Biochemist: The target is a bacterial addiction module antidote protein of the HigA family: MVTAHALAIDLRVPAPRINDIVRERRSITPDTALRLARYFGTTPQFWLNLQSSFDLRKAEREVGDKVAKEVRPMSRAA

The starting nanobody, numbered sequentially along its chain, is: EVQLVESGGGVVQPGGSLRLSCVASRIIPSMNLMAWYRQTPGNQRDWLATIFPKDVTIYADSVKGRFTVSRDNAKNTVYLQMNSLRPEDTALYYCRDYEYDYWGQGTLVTVSS

Co-folded model of the target and the binder:
Amino acid sequence: MVTAHALAIDLRVPAPRINDIVRERRSITPDTALRLARYFGTTPQFWLNLQSSFDLRKAEREVGDKVAKEVRPMSRAA
Amino acid sequence: EVQLVESGGGVVQPGGSLRLSCVASRIIPSMNLMAWYRQTPGNQRDWLATIFPKDVTIYADSVKGRFTVSRDNAKNTVYLQMNSLRPEDTALYYCRDYEYDYWGQGTLVTVSS
Repeated sequence: MVTAHALAIDLRVPAPRINDIVRERRSITPDTALRLARYFGTTPQFWLNLQSSFDLRKAEREVGDKVAKEVRPMSRAA
Repeated sequence: EVQLVESGGGVVQPGGSLRLSCVASRIIPSMNLMAWYRQTPGNQRDWLATIFPKDVTIYADSVKGRFTVSRDNAKNTVYLQMNSLRPEDTALYYCRDYEYDYWGQGTLVTVSS
């Protein structure tokens, strides 16, 4: 069993980083994505895609209604 | 539609054990990063544990030593083994796929004295 603290040491990131990421209290930066990818044998893109999805969901909750009211869909005829 | 289905919840006495299952539909291409959460009425979902690629697991302090996450990729299933259950563990338990942000419907665990 690998603890979050041990994982942070192996990744060479500050000790609370992993818990903050899984709790969605901290973004996965490109630097962290590269470290996670190397450690776990994934692509860096896997981790950045997780962050993009999180950011989009947060934005939808926070400003989605405002955007829907303020920005009209384009009406180009097919 | 992509679905995660939790099961295994029920009523148990304090000190008891339960094993929860989370079965991913075959449409989900992978279960690379999965987590368990729980929720009581009127509160946010609390993170409990995450399972990473290569079965690395981390736990919230409140459940460390009592709960264990495991994964069976052949069955597209993630498990939560819960031991030494307490009344404060009573909650609706959810599994989550971080990659696609899917959540299950939840399975209810009641620990009553």

Structural biologist: Every structure and effect on binding here is computed rather than measured.

Biochemist: Do V56P and I58V together raise, lower or preserve predicted binding?

Structural biologist: They lower it sharply, so the start remains our reference. In CDR2, V56 rests against the target's V2 and F40, and I58 against its A4 and V22. The variant has no reliable placement. Proline may distort the backbone, or valine may be too short.

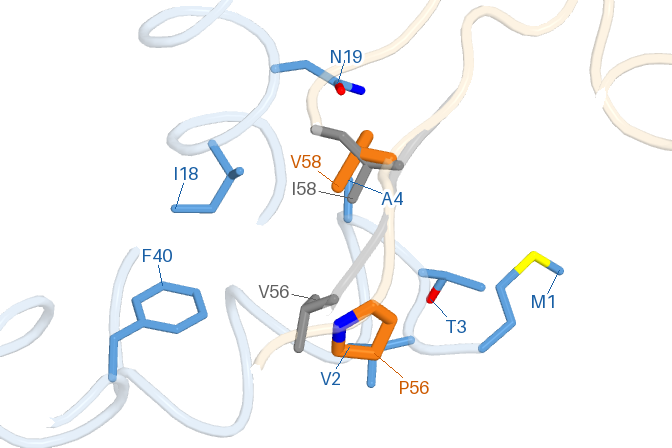
V56P and I58V overlaid on the earlier pose near target V2, A4 and F40, with old side chains gray, new ones orange and target residues blue. The close-ups each come from a single predicted structure, whose polar contacts are dashed; only those that persist from model to model count as bonds in the text.

Biochemist: Is Y100G expected to increase affinity?

Structural biologist: No, little change is expected, and the reference stays. This CDR3 tyrosine makes no consistent contact and glycine only grazes the target's R57, so the ring seems dispensable.

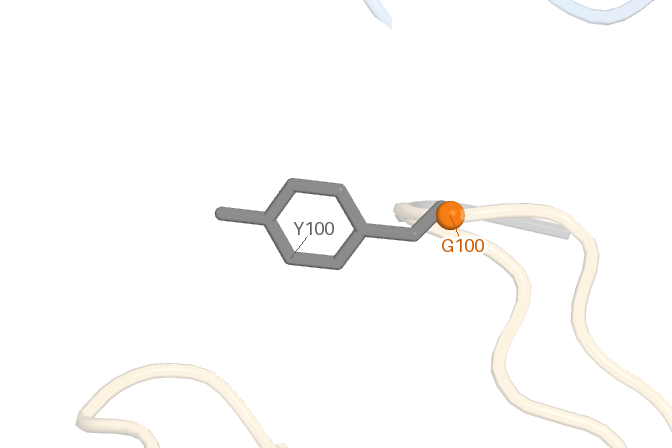
Y100G, with no target residue near enough to draw.

Biochemist: How's predicted binding affected by L33F with D101K?

Structural biologist: Very positively, and this becomes the reference. In CDR1, leucine touches the target's W47, while phenylalanine also reaches L50, plausibly filling that hydrophobic patch better. In CDR3, D101 forms a salt bridge with the target's R57, whereas lysine pairs with E24 and lies against F54. Either mutation, or both, could account for the gain.

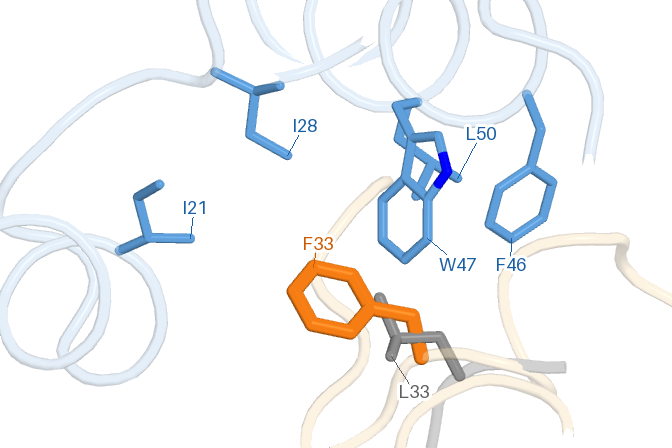
L33F beside target F46, W47 and L50.

Biochemist: Where does a variant with F52L, P53N, Y98L and Y100L stand relative to the reference?

Structural biologist: Far behind in the prediction, with no trustworthy pose. In the reference, CDR2's F52 sits against the target's L7, V22 and F40, and P53 against F40, T42 and W47. In CDR3, Y98 hydrogen-bonds to the backbone of target V22, and Y100 touches R57. Removing so many rings probably costs too much packing.

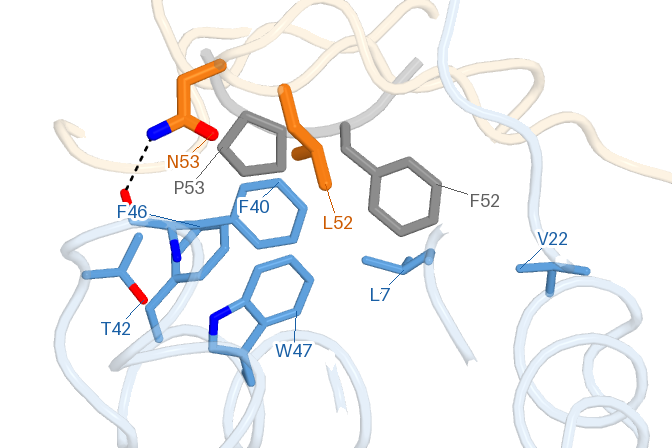
F52L and P53N among target L7, V22, F40 and W47.

Biochemist: Does combining S30D, F33L, R96S and E99K raise, lower or preserve modelled binding?

Structural biologist: It lowers it greatly. D30 in CDR1 lies closer to the target's L50 than serine does, but L33 loses target W47. In CDR3, R96S removes a salt bridge to the target's E24, and E99K a hydrogen bond to its S53. Any of these losses could matter.

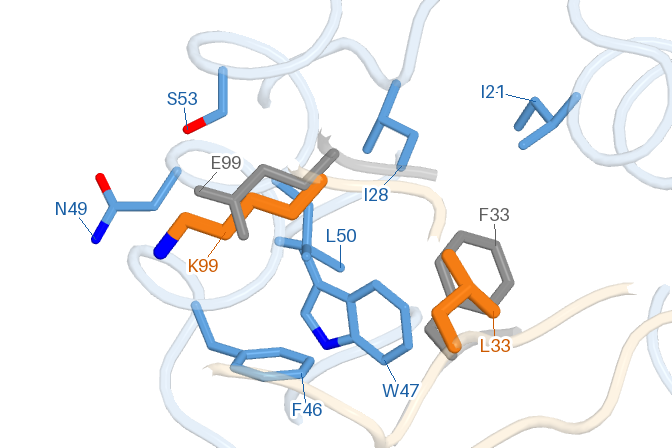
E99K and F33L near target W47, L50 and S53.

Biochemist: Are Y100G and K101N expected to increase affinity?

Structural biologist: No, a decrease is expected. Glycine weakens the contact with target R57. Asparagine touches R57 but gives up lysine's salt bridge to target E24 and its contact with F54. Since Y100G was neutral earlier, I suspect K101N.

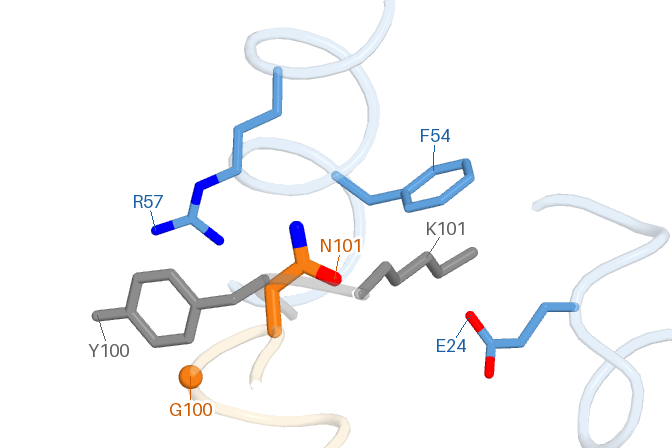
Y100G and K101N near target E24, F54 and R57.

Biochemist: How's computed binding affected by N32Q, T50V, Y59F and Y100G together?

Structural biologist: Positively, and all four enter the reference. In CDR1, the longer Q32 settles against the target's F46, which asparagine only brushes. In CDR2, V50 and F59 keep their contacts with target V22 and M1 while shedding hydroxyls, which may suit those nonpolar partners. G100 just skims the target's R57 and R61. The credit can't be divided.

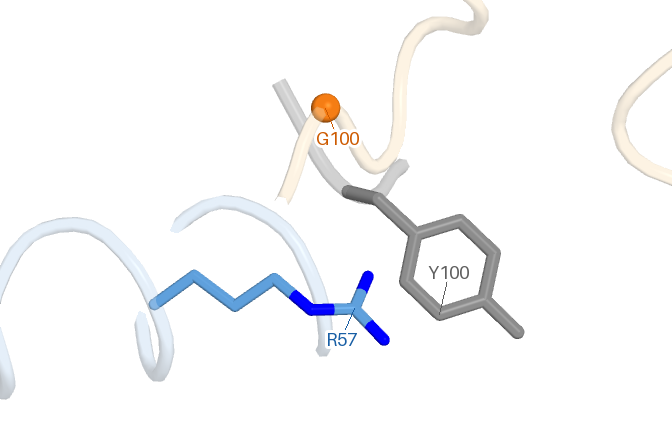
Y100G beside target R57.

Biochemist: Where does K101N alone stand against this reference?

Structural biologist: Behind it in predicted binding. Here K101 lies against the target's R57, with no bridge to E24, and asparagine touches R57 too, so that contact doesn't explain the drop. Elsewhere, the binder's P29 loses target F46 and its I58 loses target V2, hinting at an indirect effect.

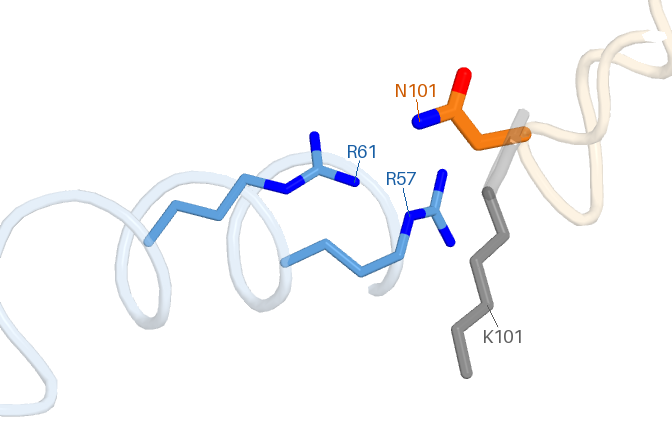
K101N near target R57 and R61, with the old binder overlaid on the new pose.

Biochemist: Does Y98L raise, lower or preserve predicted binding?

Structural biologist: It lowers it steeply, leaving no dependable pose. In this reference, Y98 nestles among the target's I28, L50, Q51 and F54 and hydrogen-bonds to Q51. Leucine is shorter and has no hydroxyl, so it probably can do neither job as well.

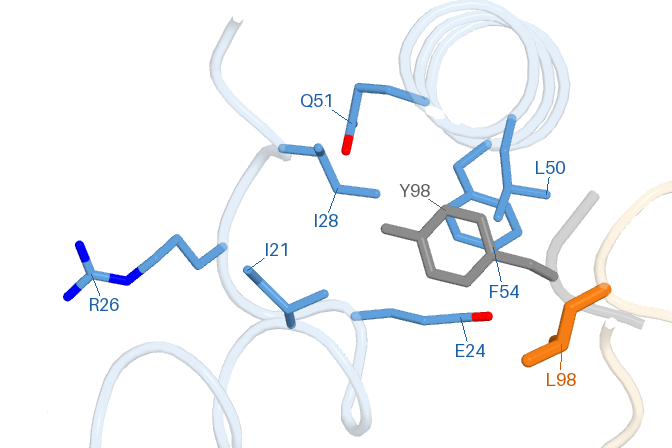
Y98L among target I28, L50, Q51 and F54.

Biochemist: Is T57N expected to increase affinity?

Structural biologist: No, a large decrease is expected. Both versions of this CDR2 residue make a backbone hydrogen bond with the target's V2, though the binder's I58 loses V2 and its F33 loses target V22. Branched threonine may hold the strand in shape better, but its own contacts don't explain the drop.

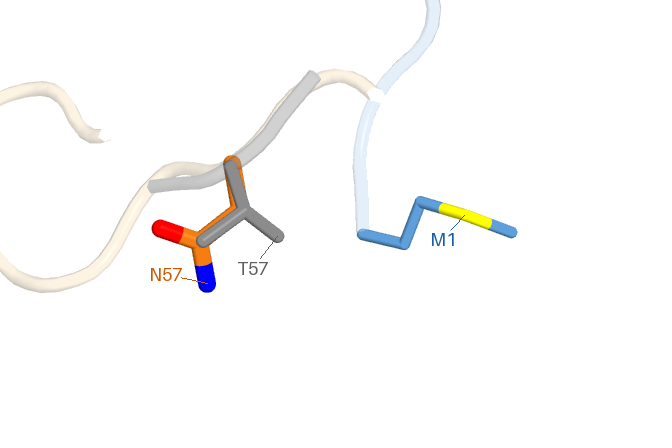
T57N near target M1.

Biochemist: How's modelled binding affected by F33L, V50T, E99Q and K101D?

Structural biologist: Very negatively. L33 keeps the target's W47 but loses V22 and L50, while T50 still touches V22. Q99 gains target F46 but lacks glutamate's hydrogen bonds to S53 and the one from its backbone to R57. D101 restores the salt bridge to target R57, which apparently can't compensate.

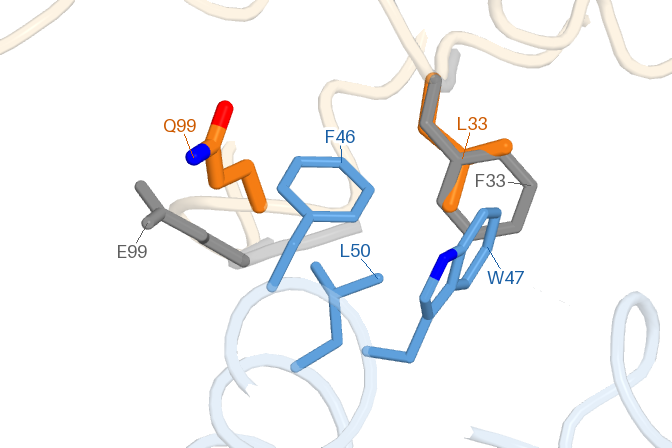
E99Q and F33L near target F46, W47 and L50, with the old binder overlaid on the new pose.

Biochemist: Where does F33W stand relative to the reference?

Structural biologist: Far behind in predicted binding, and its position on the target is uncertain. Phenylalanine fits between the target's V22, W47 and L50, where tryptophan's double ring is probably too bulky.

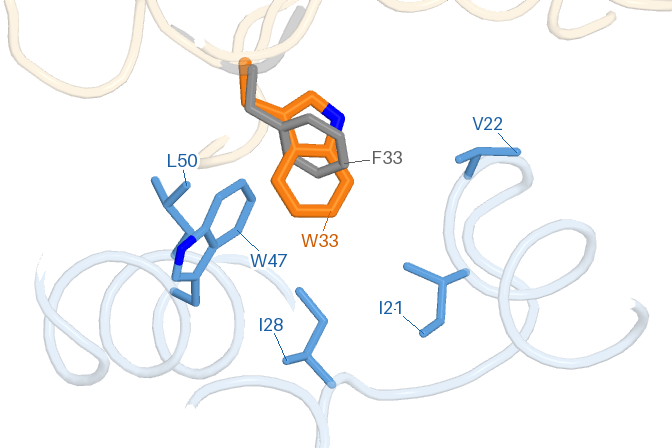
F33W among target V22, W47 and L50.

Biochemist: Does Y102P raise, lower or preserve computed binding?

Structural biologist: It raises it, giving a new reference. Neither residue consistently touches the target, so proline may act by stiffening the end of CDR3. The binder's Y98 and framework W47 both gain hydrogen bonds to the backbone of target V22. Meanwhile Y98 leaves the target's I28 and L50, and F33 trades V22 for F46.

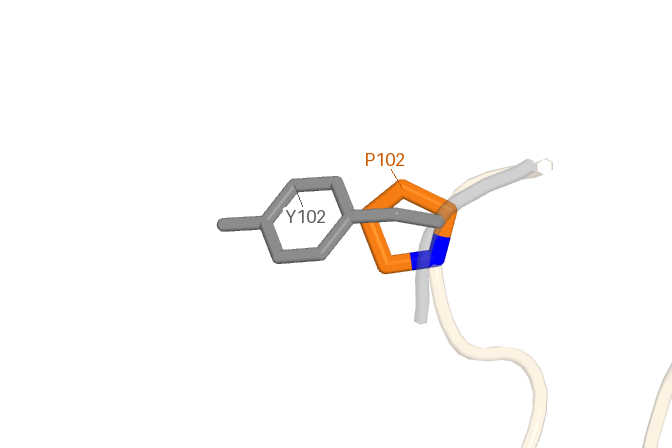
Y102P, with no target residue in drawing range.

Biochemist: Is F59L expected to increase affinity?

Structural biologist: No, it should stay about level, and F59 is retained. Both side chains lean on the target's M1, which seems not to need an aromatic partner.

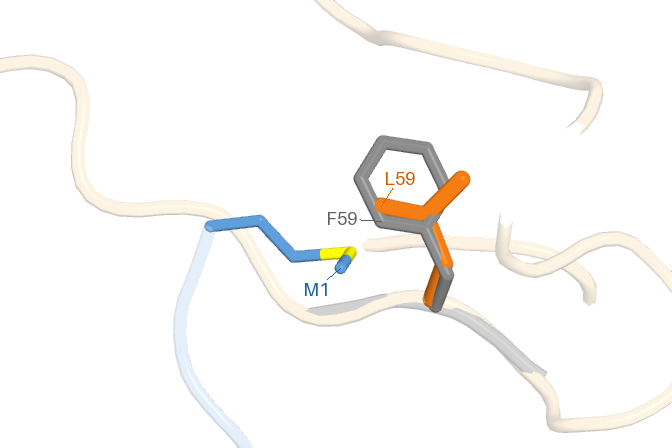
F59L beside target M1.

Biochemist: How's predicted binding affected by F52Y with I58F?

Structural biologist: Very negatively, with no convincing arrangement of the complex. F52 is surrounded by the target's L7, V22, F40 and W47, an awkward place for a hydroxyl. I58 lies along the target's V2, T3 and A4, where a ring may not fit. Either could be responsible.

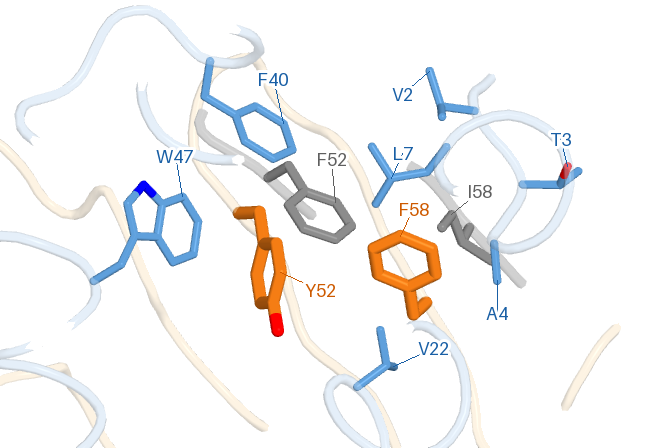
F52Y and I58F near target V2, A4, L7, F40 and W47.

Biochemist: Where does F52I with E99R stand against the reference?

Structural biologist: Far behind in the prediction, which settles on no clear pose. Isoleucine lacks F52's flat ring for that hydrophobic pocket. E99 touches the target's L50 and S53, and its backbone hydrogen-bonds to F54 and R57. Arginine would bring a positive charge close to R57, which may also hurt.

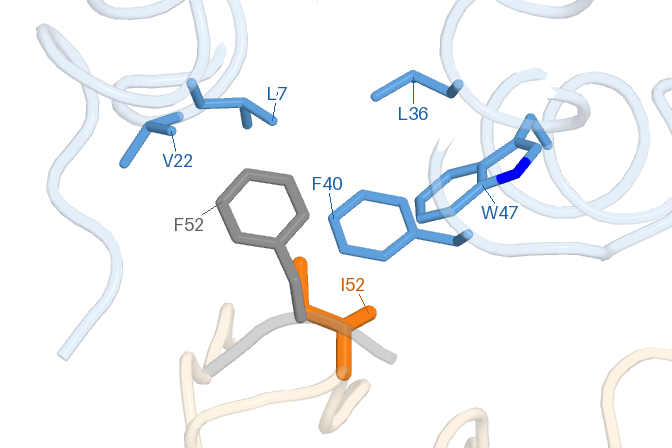
F52I among target L7, V22, F40 and W47.

Biochemist: Do F33L, F52E, F59Y and G100L raise, lower or preserve predicted binding?

Structural biologist: They lower it drastically, and the binder can't be placed reliably. F33L shrinks the side chain facing target F46, W47 and L50, and F52E puts a charge into a nonpolar pocket. F59Y returns a hydroxyl near target M1, while G100L might disturb the backbone hydrogen bond to target R61. I suspect F52E most, but it isn't isolated.

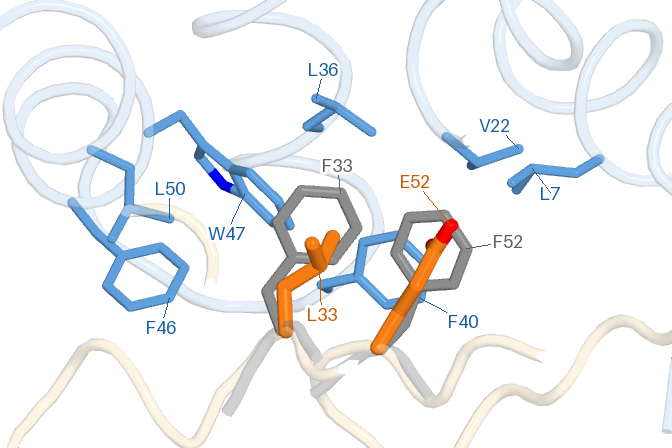
F52E and F33L overlaid on the earlier pose near target L7, F40, W47 and L50.

Biochemist: Which design is best overall?

Structural biologist: The one carrying N32Q, L33F, T50V, Y59F, Y100G, D101K and Y102P. It is predicted to bind far better than the start, with a confidently modelled interface. Its sequence is: EVQLVESGGGVVQPGGSLRLSCVASRIIPSMQFMAWYRQTPGNQRDWLAVIFPKDVTIFADSVKGRFTVSRDNAKNTVYLQMNSLRPEDTALYYCRDYEGKPWGQGTLVTVSS

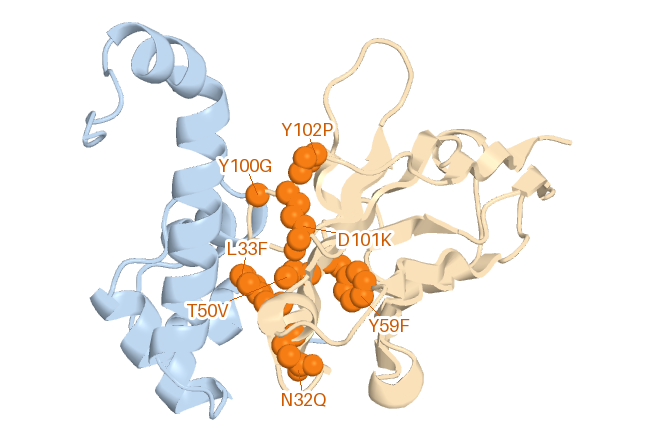
The final complex, with the target pale blue, the binder pale orange and side chains that differ from the start as orange spheres.

Biochemist: What does this target want from a binder?

Structural biologist: The predictions favor a closely fitted hydrophobic core. That means binder F33 against the target's F46, W47 and L50, and F52 with P53 around its F40 and W47. They also favor keeping CDR2's V56, T57 and I58 along the target's N-terminus, with leucine or phenylalanine at 59.

In CDR3, they favor Y98 hydrogen-bonded to the target, R96 paired with target E24, E99 beside target S53 and R57, lysine at 101 and proline at 102. Position 100 needs no side chain.

The changes to avoid are tryptophan at 33, leucine at 98 and asparagine at 57 or 101, each unfavorable on its own. Variants that replace F52 or return to L33 also fare badly in the predictions, though always alongside other mutations.